Designing a minibinder against ribosomal protein bS6

The binder covers a sheet of strands on bS6, a protein of the bacterial small ribosomal subunit. This surface has a largely hydrophobic middle, bordered by charged side chains and loops.

Target sequence: MGRTPSRKERRDVRRYEGLFILNTAGREEGIKEAIDRITAEITQAGGRVETIQKMDRRSFARVANKKVTSGFYVNFIFEAPPEALAQLRNRFALNEEIFRVMFTLAPPVKAAA

The starting binder has 72 residues and meets the target with its second and third helices: SSEEIKRRMRELLRELKRLSDAKFTRIVISKHERYLEIVKDDPEPDREMLEQAYGFLKFFYDDVKAEVEAAQ

All structures here, and all judgments of whether binding rises, falls or holds, are computed rather than measured. Each step mutates the best design so far, and only improvements are carried forward.

Step 1. The binder gets threonine in place of Ala53, isoleucine in place of Phe59 and serine in place of Phe60. Ala53 grazes target Met102, while the two rings cover target Ile21, Arg58, Phe60, Tyr73, Phe99 and Arg100. How does the interaction change?

Result: It is predicted to be greatly diminished. No reliable bound structure emerges. Losing both rings is a plausible cause, though no mutation is isolated.

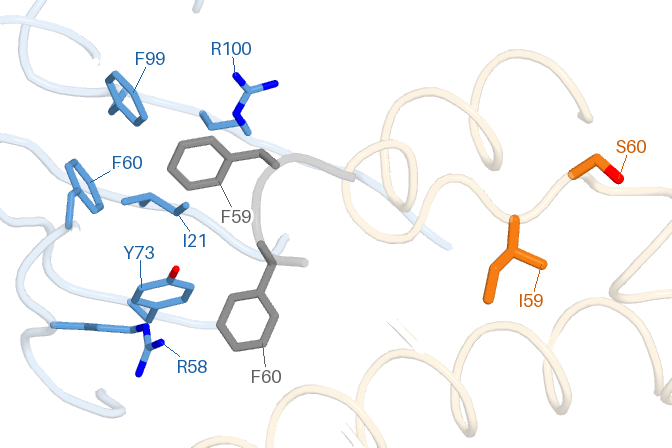
Isoleucine at 59 and serine at 60, overlaid on the earlier pose near target Ile21 and Tyr73, with old side chains gray, new ones orange and target residues blue. The close-ups each come from a single predicted structure, whose polar contacts are dashed; the text follows the consensus of the predictions, so the two can differ.

Step 2. Binder Ile27 rests against target Met55. Is the variant with glutamine in place of Ile27 the better binder?

Result: Yes, predicted better, and it is kept. Glutamine also rests against Met55, so the contacts do not explain the gain.

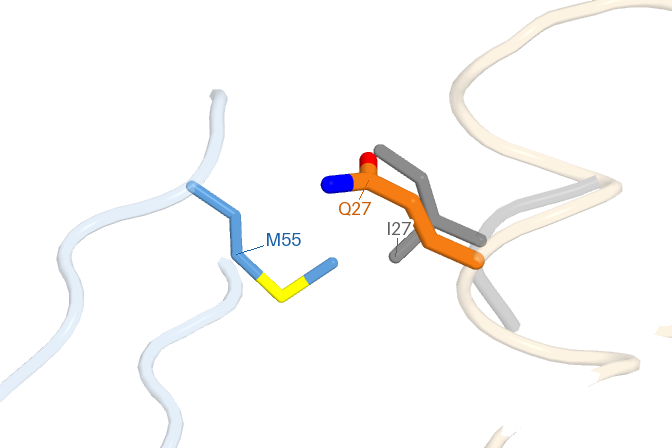
Glutamine in place of Ile27, beside target Met55.

Step 3. Binder Met49 nestles among target Tyr16, Phe103, Thr104 and Leu105. With valine in its place, is binding up, down or flat?

Result: Down, by prediction. Valine only brushes target Arg89 and Phe103, and binder Gln52 loses its hydrogen bond to that arginine. The site probably needs methionine's flexible reach.

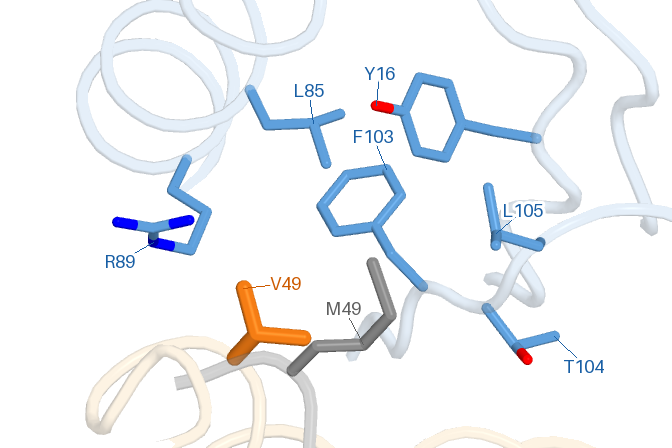
Valine in place of Met49, with target Tyr16, Arg89 and Phe103.

Step 4. Binder Phe59 fills the patch around target Ile21, while binder Asp63 pairs with target Arg58 and hydrogen-bonds to the adjoining loop's backbone. Would tryptophan in place of Phe59 and lysine in place of Asp63 loosen the hold?

Result: Yes, the predicted hold loosens sharply, with no dependable placement of the binder. Extra bulk or repulsion from Arg58 could be responsible.

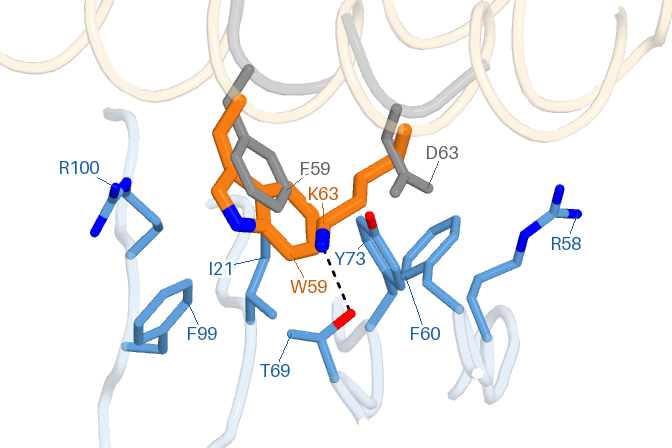
Tryptophan at 59 and lysine at 63, with target Ile21, Arg58 and Phe60.

Step 5. The binder takes methionine in place of Lys31, tyrosine in place of Gln52 and methionine in place of Phe60. The originals respectively form a salt bridge with target Glu17, hydrogen-bond to target Arg89, and touch target Arg58 and Tyr73. What happens to the interaction?

Result: It is much diminished in the model. Both polar links become simple packing, Met60 touches only Tyr73, and binder Met49 loses most of its contacts. The damage may be cumulative.

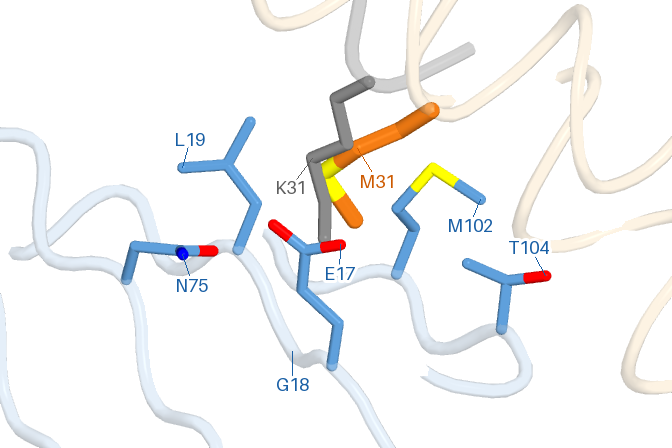
Methionine in place of Lys31, with target Glu17, Leu19 and Met102.

Step 6. Binder Phe60 lies against target Arg58 and Tyr73, and binder Asp62 pairs with target Arg62. Do aspartate in place of Phe60 and glutamate in place of Asp62 make a better binder?

Result: Yes, predicted better, and both carry forward. Asp60 hydrogen-bonds to Tyr73, while Glu62 preserves the salt bridge. Either the new bond or glutamate's longer reach might help.

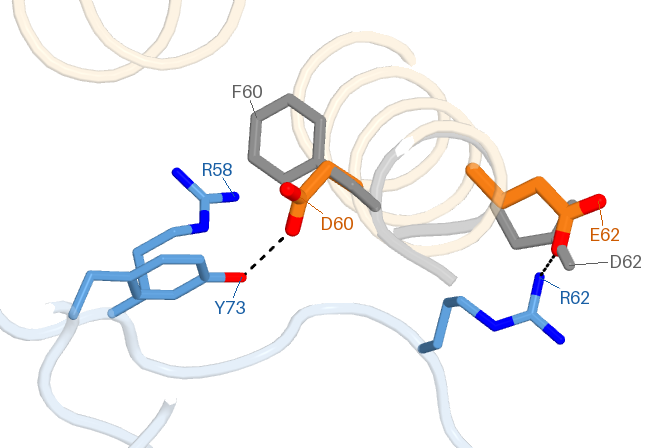
Aspartate at 60 and glutamate at 62, with target Arg58, Arg62 and Tyr73.

Step 7. Binder Met49 reaches target Tyr16 and Phe103, and binder Phe56 sits centrally over target Leu19, Ile21 and Met102. With glutamine in place of Met49 and glutamate in place of Phe56, is binding up, down or flat?

Result: Far down, as computed, and the complex cannot be modelled reliably. Burying a charge on this hydrophobic surface is probably costly, though glutamine may contribute.

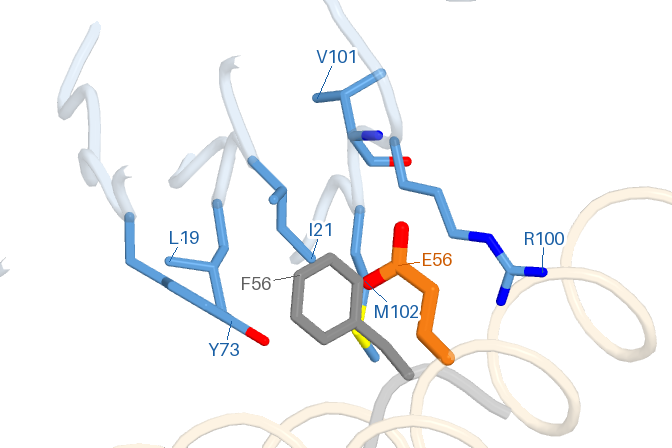
Glutamate in place of Phe56, with target Leu19, Ile21 and Met102.

Step 8. Binder Gln27 touches target Met55. Would restoring isoleucine in place of Gln27 loosen the hold?

Result: Yes, the predicted hold loosens. Isoleucine now scarcely reaches Met55, and binder Tyr35 and Ile38 lose contacts along target Leu105 to Pro107. The helix may sit differently with glutamine.

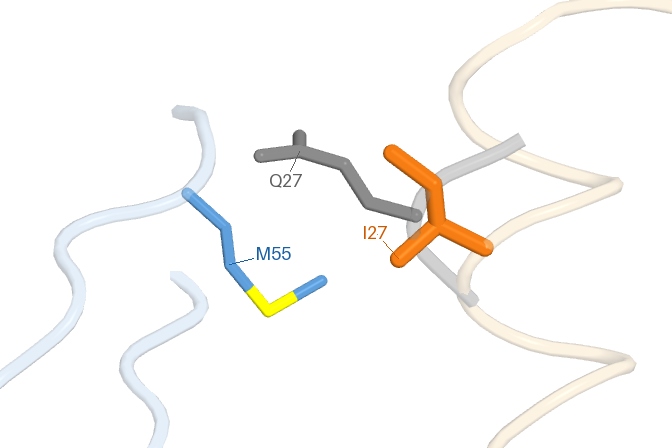
Isoleucine in place of Gln27, beside target Met55.

Step 9. The binder receives valine in place of Ile38, isoleucine in place of Met49 and tyrosine in place of Phe59. Ile38 and Met49 cover target Tyr16 and Phe103 through Pro107, while Phe59 touches target Ile21, Phe60, Phe99 and Arg100. How is the interaction altered?

Result: It is predicted to be greatly diminished. Val38 loses target Ala106, Ile49 retains only target Thr104, and Tyr59 leaves target Ile21 and Phe60. Thinner packing overall is the likely cause.

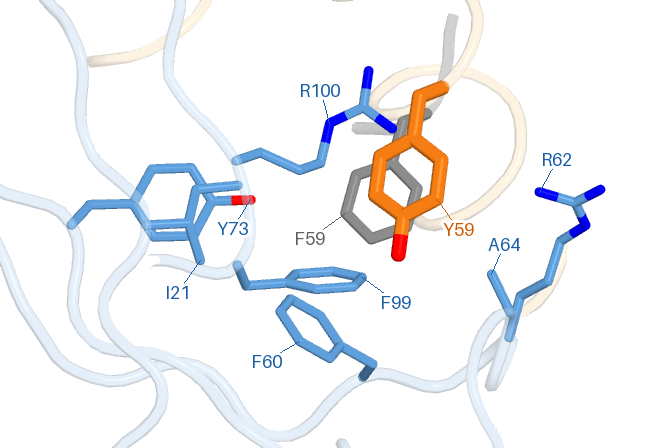
Tyrosine in place of Phe59, with target Ile21, Phe99 and Arg100.

Step 10. Binder His32 touches target Met102, and binder Phe59 occupies the patch around target Ile21. Is the binder better with leucine in place of His32 and tryptophan in place of Phe59?

Result: No, predicted worse. Both keep their partners, but target Tyr73 loses its contact with binder Phe56 and its hydrogen bond to binder Asp60. The larger ring may displace its neighbors, although leucine's part is unknown.

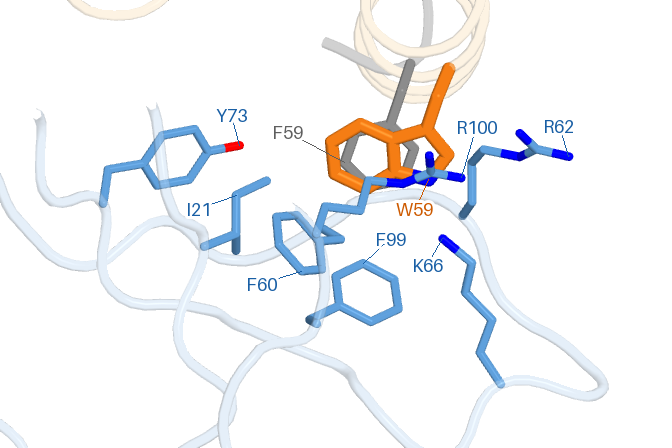
Tryptophan in place of Phe59, with target Ile21, Phe60 and Tyr73.

Step 11. Binder Arg34 and Glu62 form salt bridges with target Glu17 and Arg62, respectively. With glutamate in place of Arg34 and aspartate in place of Glu62, is binding up, down or flat?

Result: Predicted binding is far down, with no trustworthy bound arrangement. Aspartate at 62 makes its bridge in the starting design, so suspicion falls mainly on the charge reversal facing Glu17.

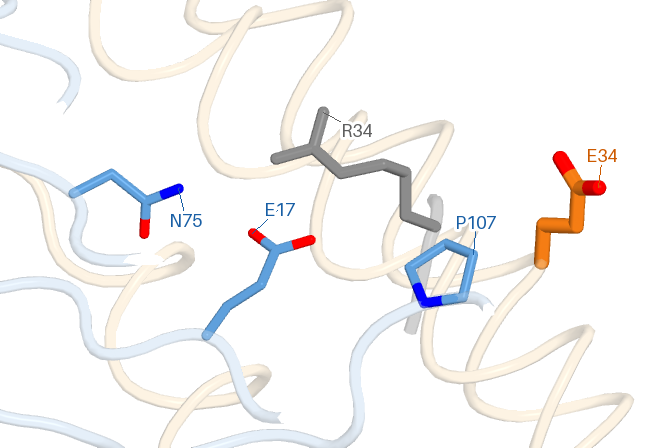
Glutamate in place of Arg34, overlaid on the earlier pose near target Glu17 and Pro107.

Step 12. Binder Arg34 pairs with target Glu17, and binder Tyr35 lies on target Thr104 and Leu105. Would methionine in place of Arg34 and arginine in place of Tyr35 loosen the hold?

Result: Yes, the modelled hold loosens greatly. Arg35 takes over the salt bridge but misses Leu105, and Met34 touches only target Pro107. A relocated bridge apparently cannot replace the original pair.

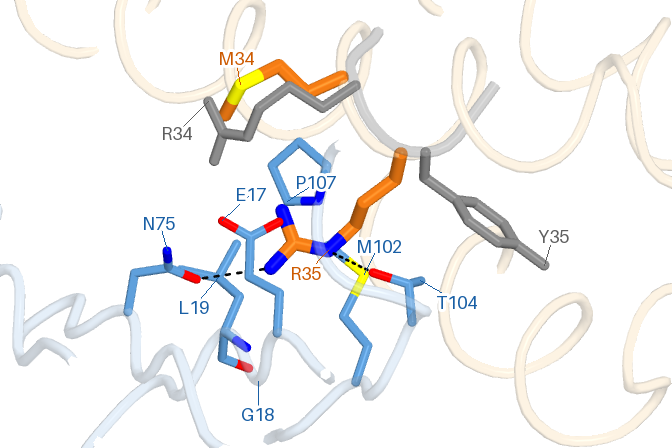
Methionine at 34 and arginine at 35, with target Glu17, Thr104 and Pro107.

Step 13. Binder Asp63 pairs with target Arg58 and hydrogen-bonds to the backbone of target Ala61 and Arg62. How does asparagine in place of Asp63 alter the interaction?

Result: The predicted interaction is essentially unaltered, and aspartate stays. Asparagine loses the salt bridge but keeps the backbone bonds, suggesting that the charge is dispensable.

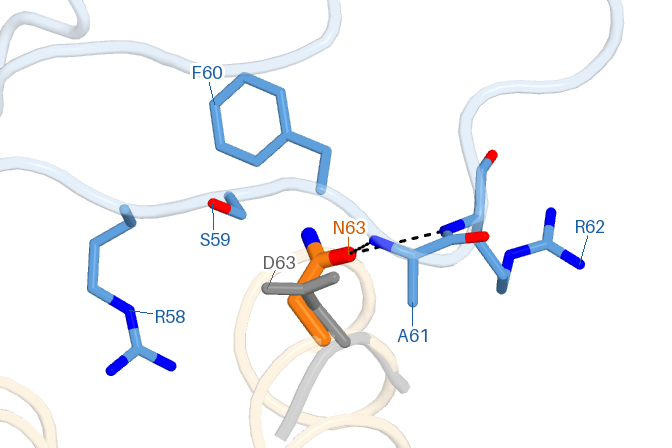
Asparagine in place of Asp63, with target Arg58, Ala61 and Arg62.

Step 14. Binder Phe24 touches target Met55, Arg58 and Tyr73, while binder Asp63 holds the target loop. Do leucine in place of Phe24 and asparagine in place of Asp63 make a better binder?

Result: No, predicted comparable, so neither is kept. Leucine covers the same residues plus target Asp56, and the backbone bonds persist. Position 24 seems not to need a ring.

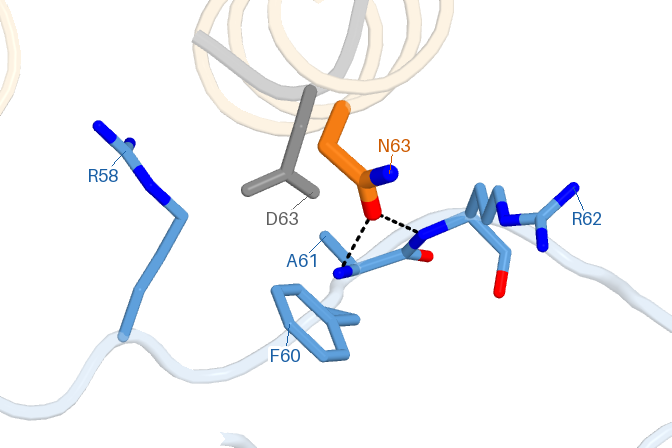
Asparagine at 63, with target Arg58, Phe60 and Arg62.

Step 15. The binder gets isoleucine in place of Gln27, glutamate in place of Arg34 and phenylalanine in place of Tyr35. The originals' target partners include Met55, Glu17 and Leu105, respectively. Is binding up, down or flat?

Result: Far down, by prediction. Glu34 sits near the similarly charged Glu17, Phe35 loses Leu105, and Ile27 still touches Met55. Repulsion probably adds to the cost of isoleucine seen in step 8.

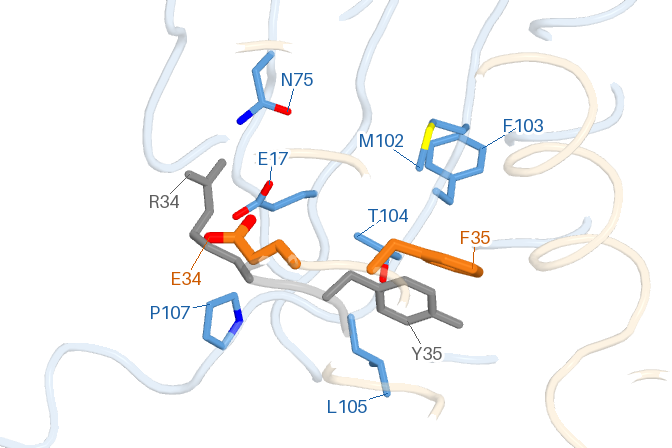
Glutamate at 34 and phenylalanine at 35, with target Glu17, Thr104 and Leu105.

Step 16. Binder Tyr35 covers target Thr104 and Leu105. Would arginine in place of Tyr35, on its own, loosen the hold?

Result: Yes, the predicted hold loosens greatly. Arginine trades Leu105 for target Met102, and binder Lys31 loses its bridge to target Glu17. A neutral ring probably fits better than another positive charge beside binder Lys31 and Arg34.

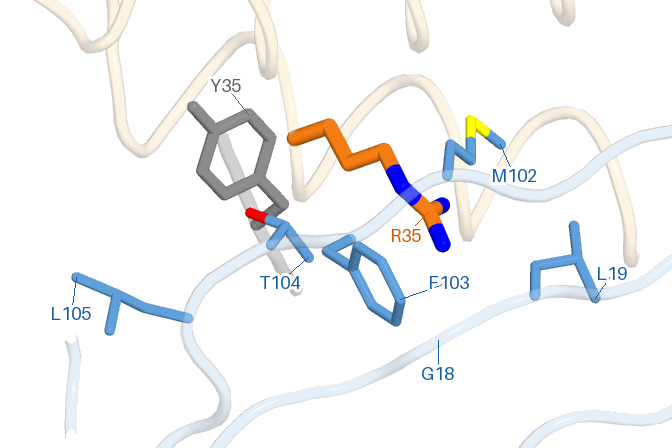
Arginine in place of Tyr35, with target Met102, Thr104 and Leu105.

Step 17. Binder Phe24 rests on target Met55, Arg58 and Tyr73. Binder Lys31 pairs with target Glu17, touches target Leu19 and hydrogen-bonds to target Thr104. How does leucine in place of both Phe24 and Lys31 affect the interaction?

Result: It is predicted to be greatly diminished, and no convincing complex forms. Leucine at 24 is tolerated in step 14, making Leu31 the likelier cause.

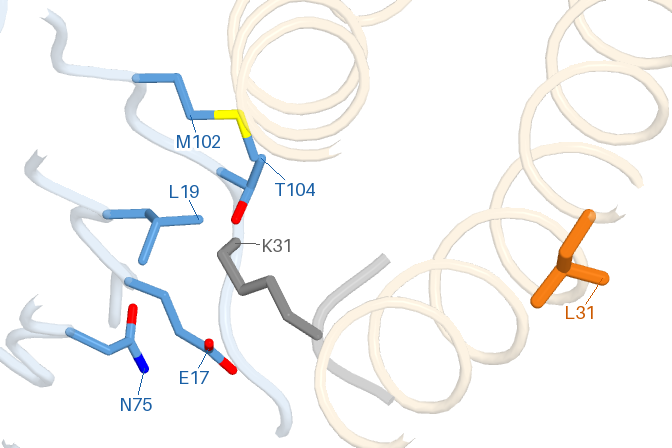
Leucine in place of Lys31, overlaid on the earlier pose near target Glu17, Leu19 and Thr104.

Step 18. The binder takes leucine in place of Phe24, isoleucine in place of Lys31 and phenylalanine in place of Asp60. Phe24 and Asp60 both contact target Tyr73, and Lys31 pairs with target Glu17. Is this variant the better binder?

Result: Yes, predicted better, and all three are kept. Ile31 settles against target Leu19 and Asn75, while binder Leu24, Val28 and Phe60 touch Tyr73. Isoleucine may fit where leucine does not, but the restored ring could also explain the contrast with step 17.

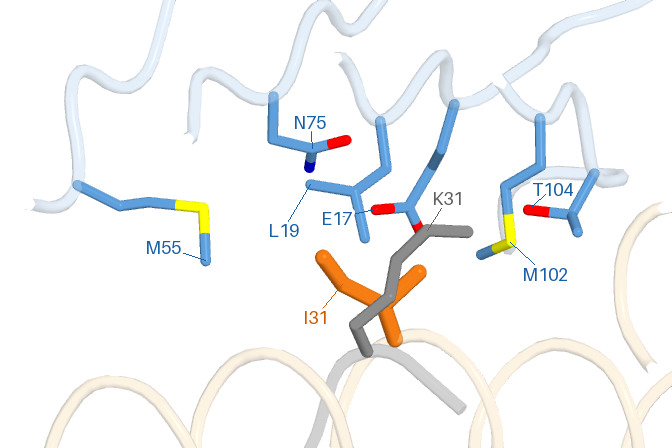
Isoleucine in place of Lys31, with target Glu17, Leu19 and Asn75.

Step 19. Binder Phe56 and Phe59 cover the center around target Ile21, and binder Asp63 grips the target loop. With methionine in place of Phe56, glutamine in place of Phe59 and phenylalanine in place of Asp63, is binding up, down or flat?

Result: Far down, as computed. Met56 keeps most contacts, but Gln59 touches only target Phe99, and Phe63 loses the salt bridge and backbone hydrogen bonds. Lost packing and lost polar anchoring probably both matter.

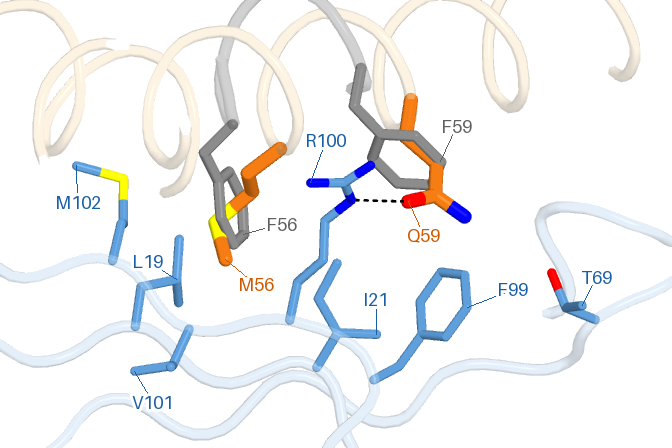
Methionine at 56 and glutamine at 59, with target Leu19, Ile21 and Phe99.

The best design overall comes from step 18 and is predicted to bind far better than the start. It differs by Leu24, Gln27, Ile31 and Glu62: SSEEIKRRMRELLRELKRLSDAKLTRQVISIHERYLEIVKDDPEPDREMLEQAYGFLKFFYEDVKAEVEAAQ

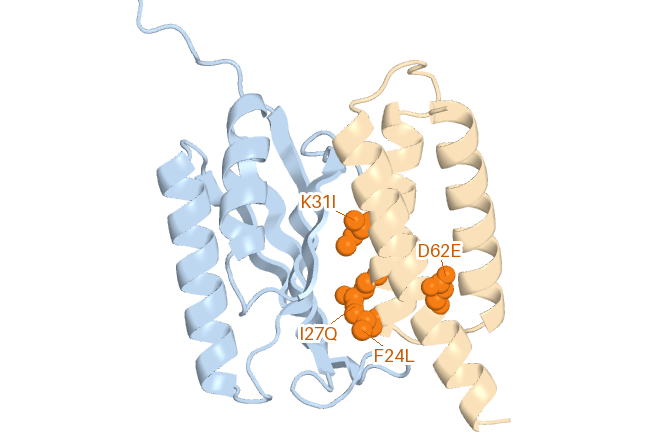
The final complex, with the target pale blue, the binder pale orange and side chains that differ from the start as orange spheres.

The predictions favor a binder with phenylalanines at 56 and 59 over the target's hydrophobic center, a flexible methionine at 49, and Tyr35 and Ile38 along target Thr104 to Pro107. Single mutations support the choices at 35 and 49, and glutamine over isoleucine at 27. The evidence for 38, 56 and 59 comes from combined changes.

Around that core, the favored design sets Arg34 against target Glu17, Glu48 and Gln52 against target Arg89, and a small hydrogen-bond acceptor, aspartate or asparagine, at 63. Binder position 24 accepts leucine or phenylalanine. Depending on accompanying mutations, 31 accepts lysine or isoleucine, and 60 aspartate or phenylalanine. The predictions argue against valine or isoleucine at 49 and arginine at 35 and, less directly, against an acid at 34 or 56, leucine at 31, and replacing Phe59 with something bulkier or more polar.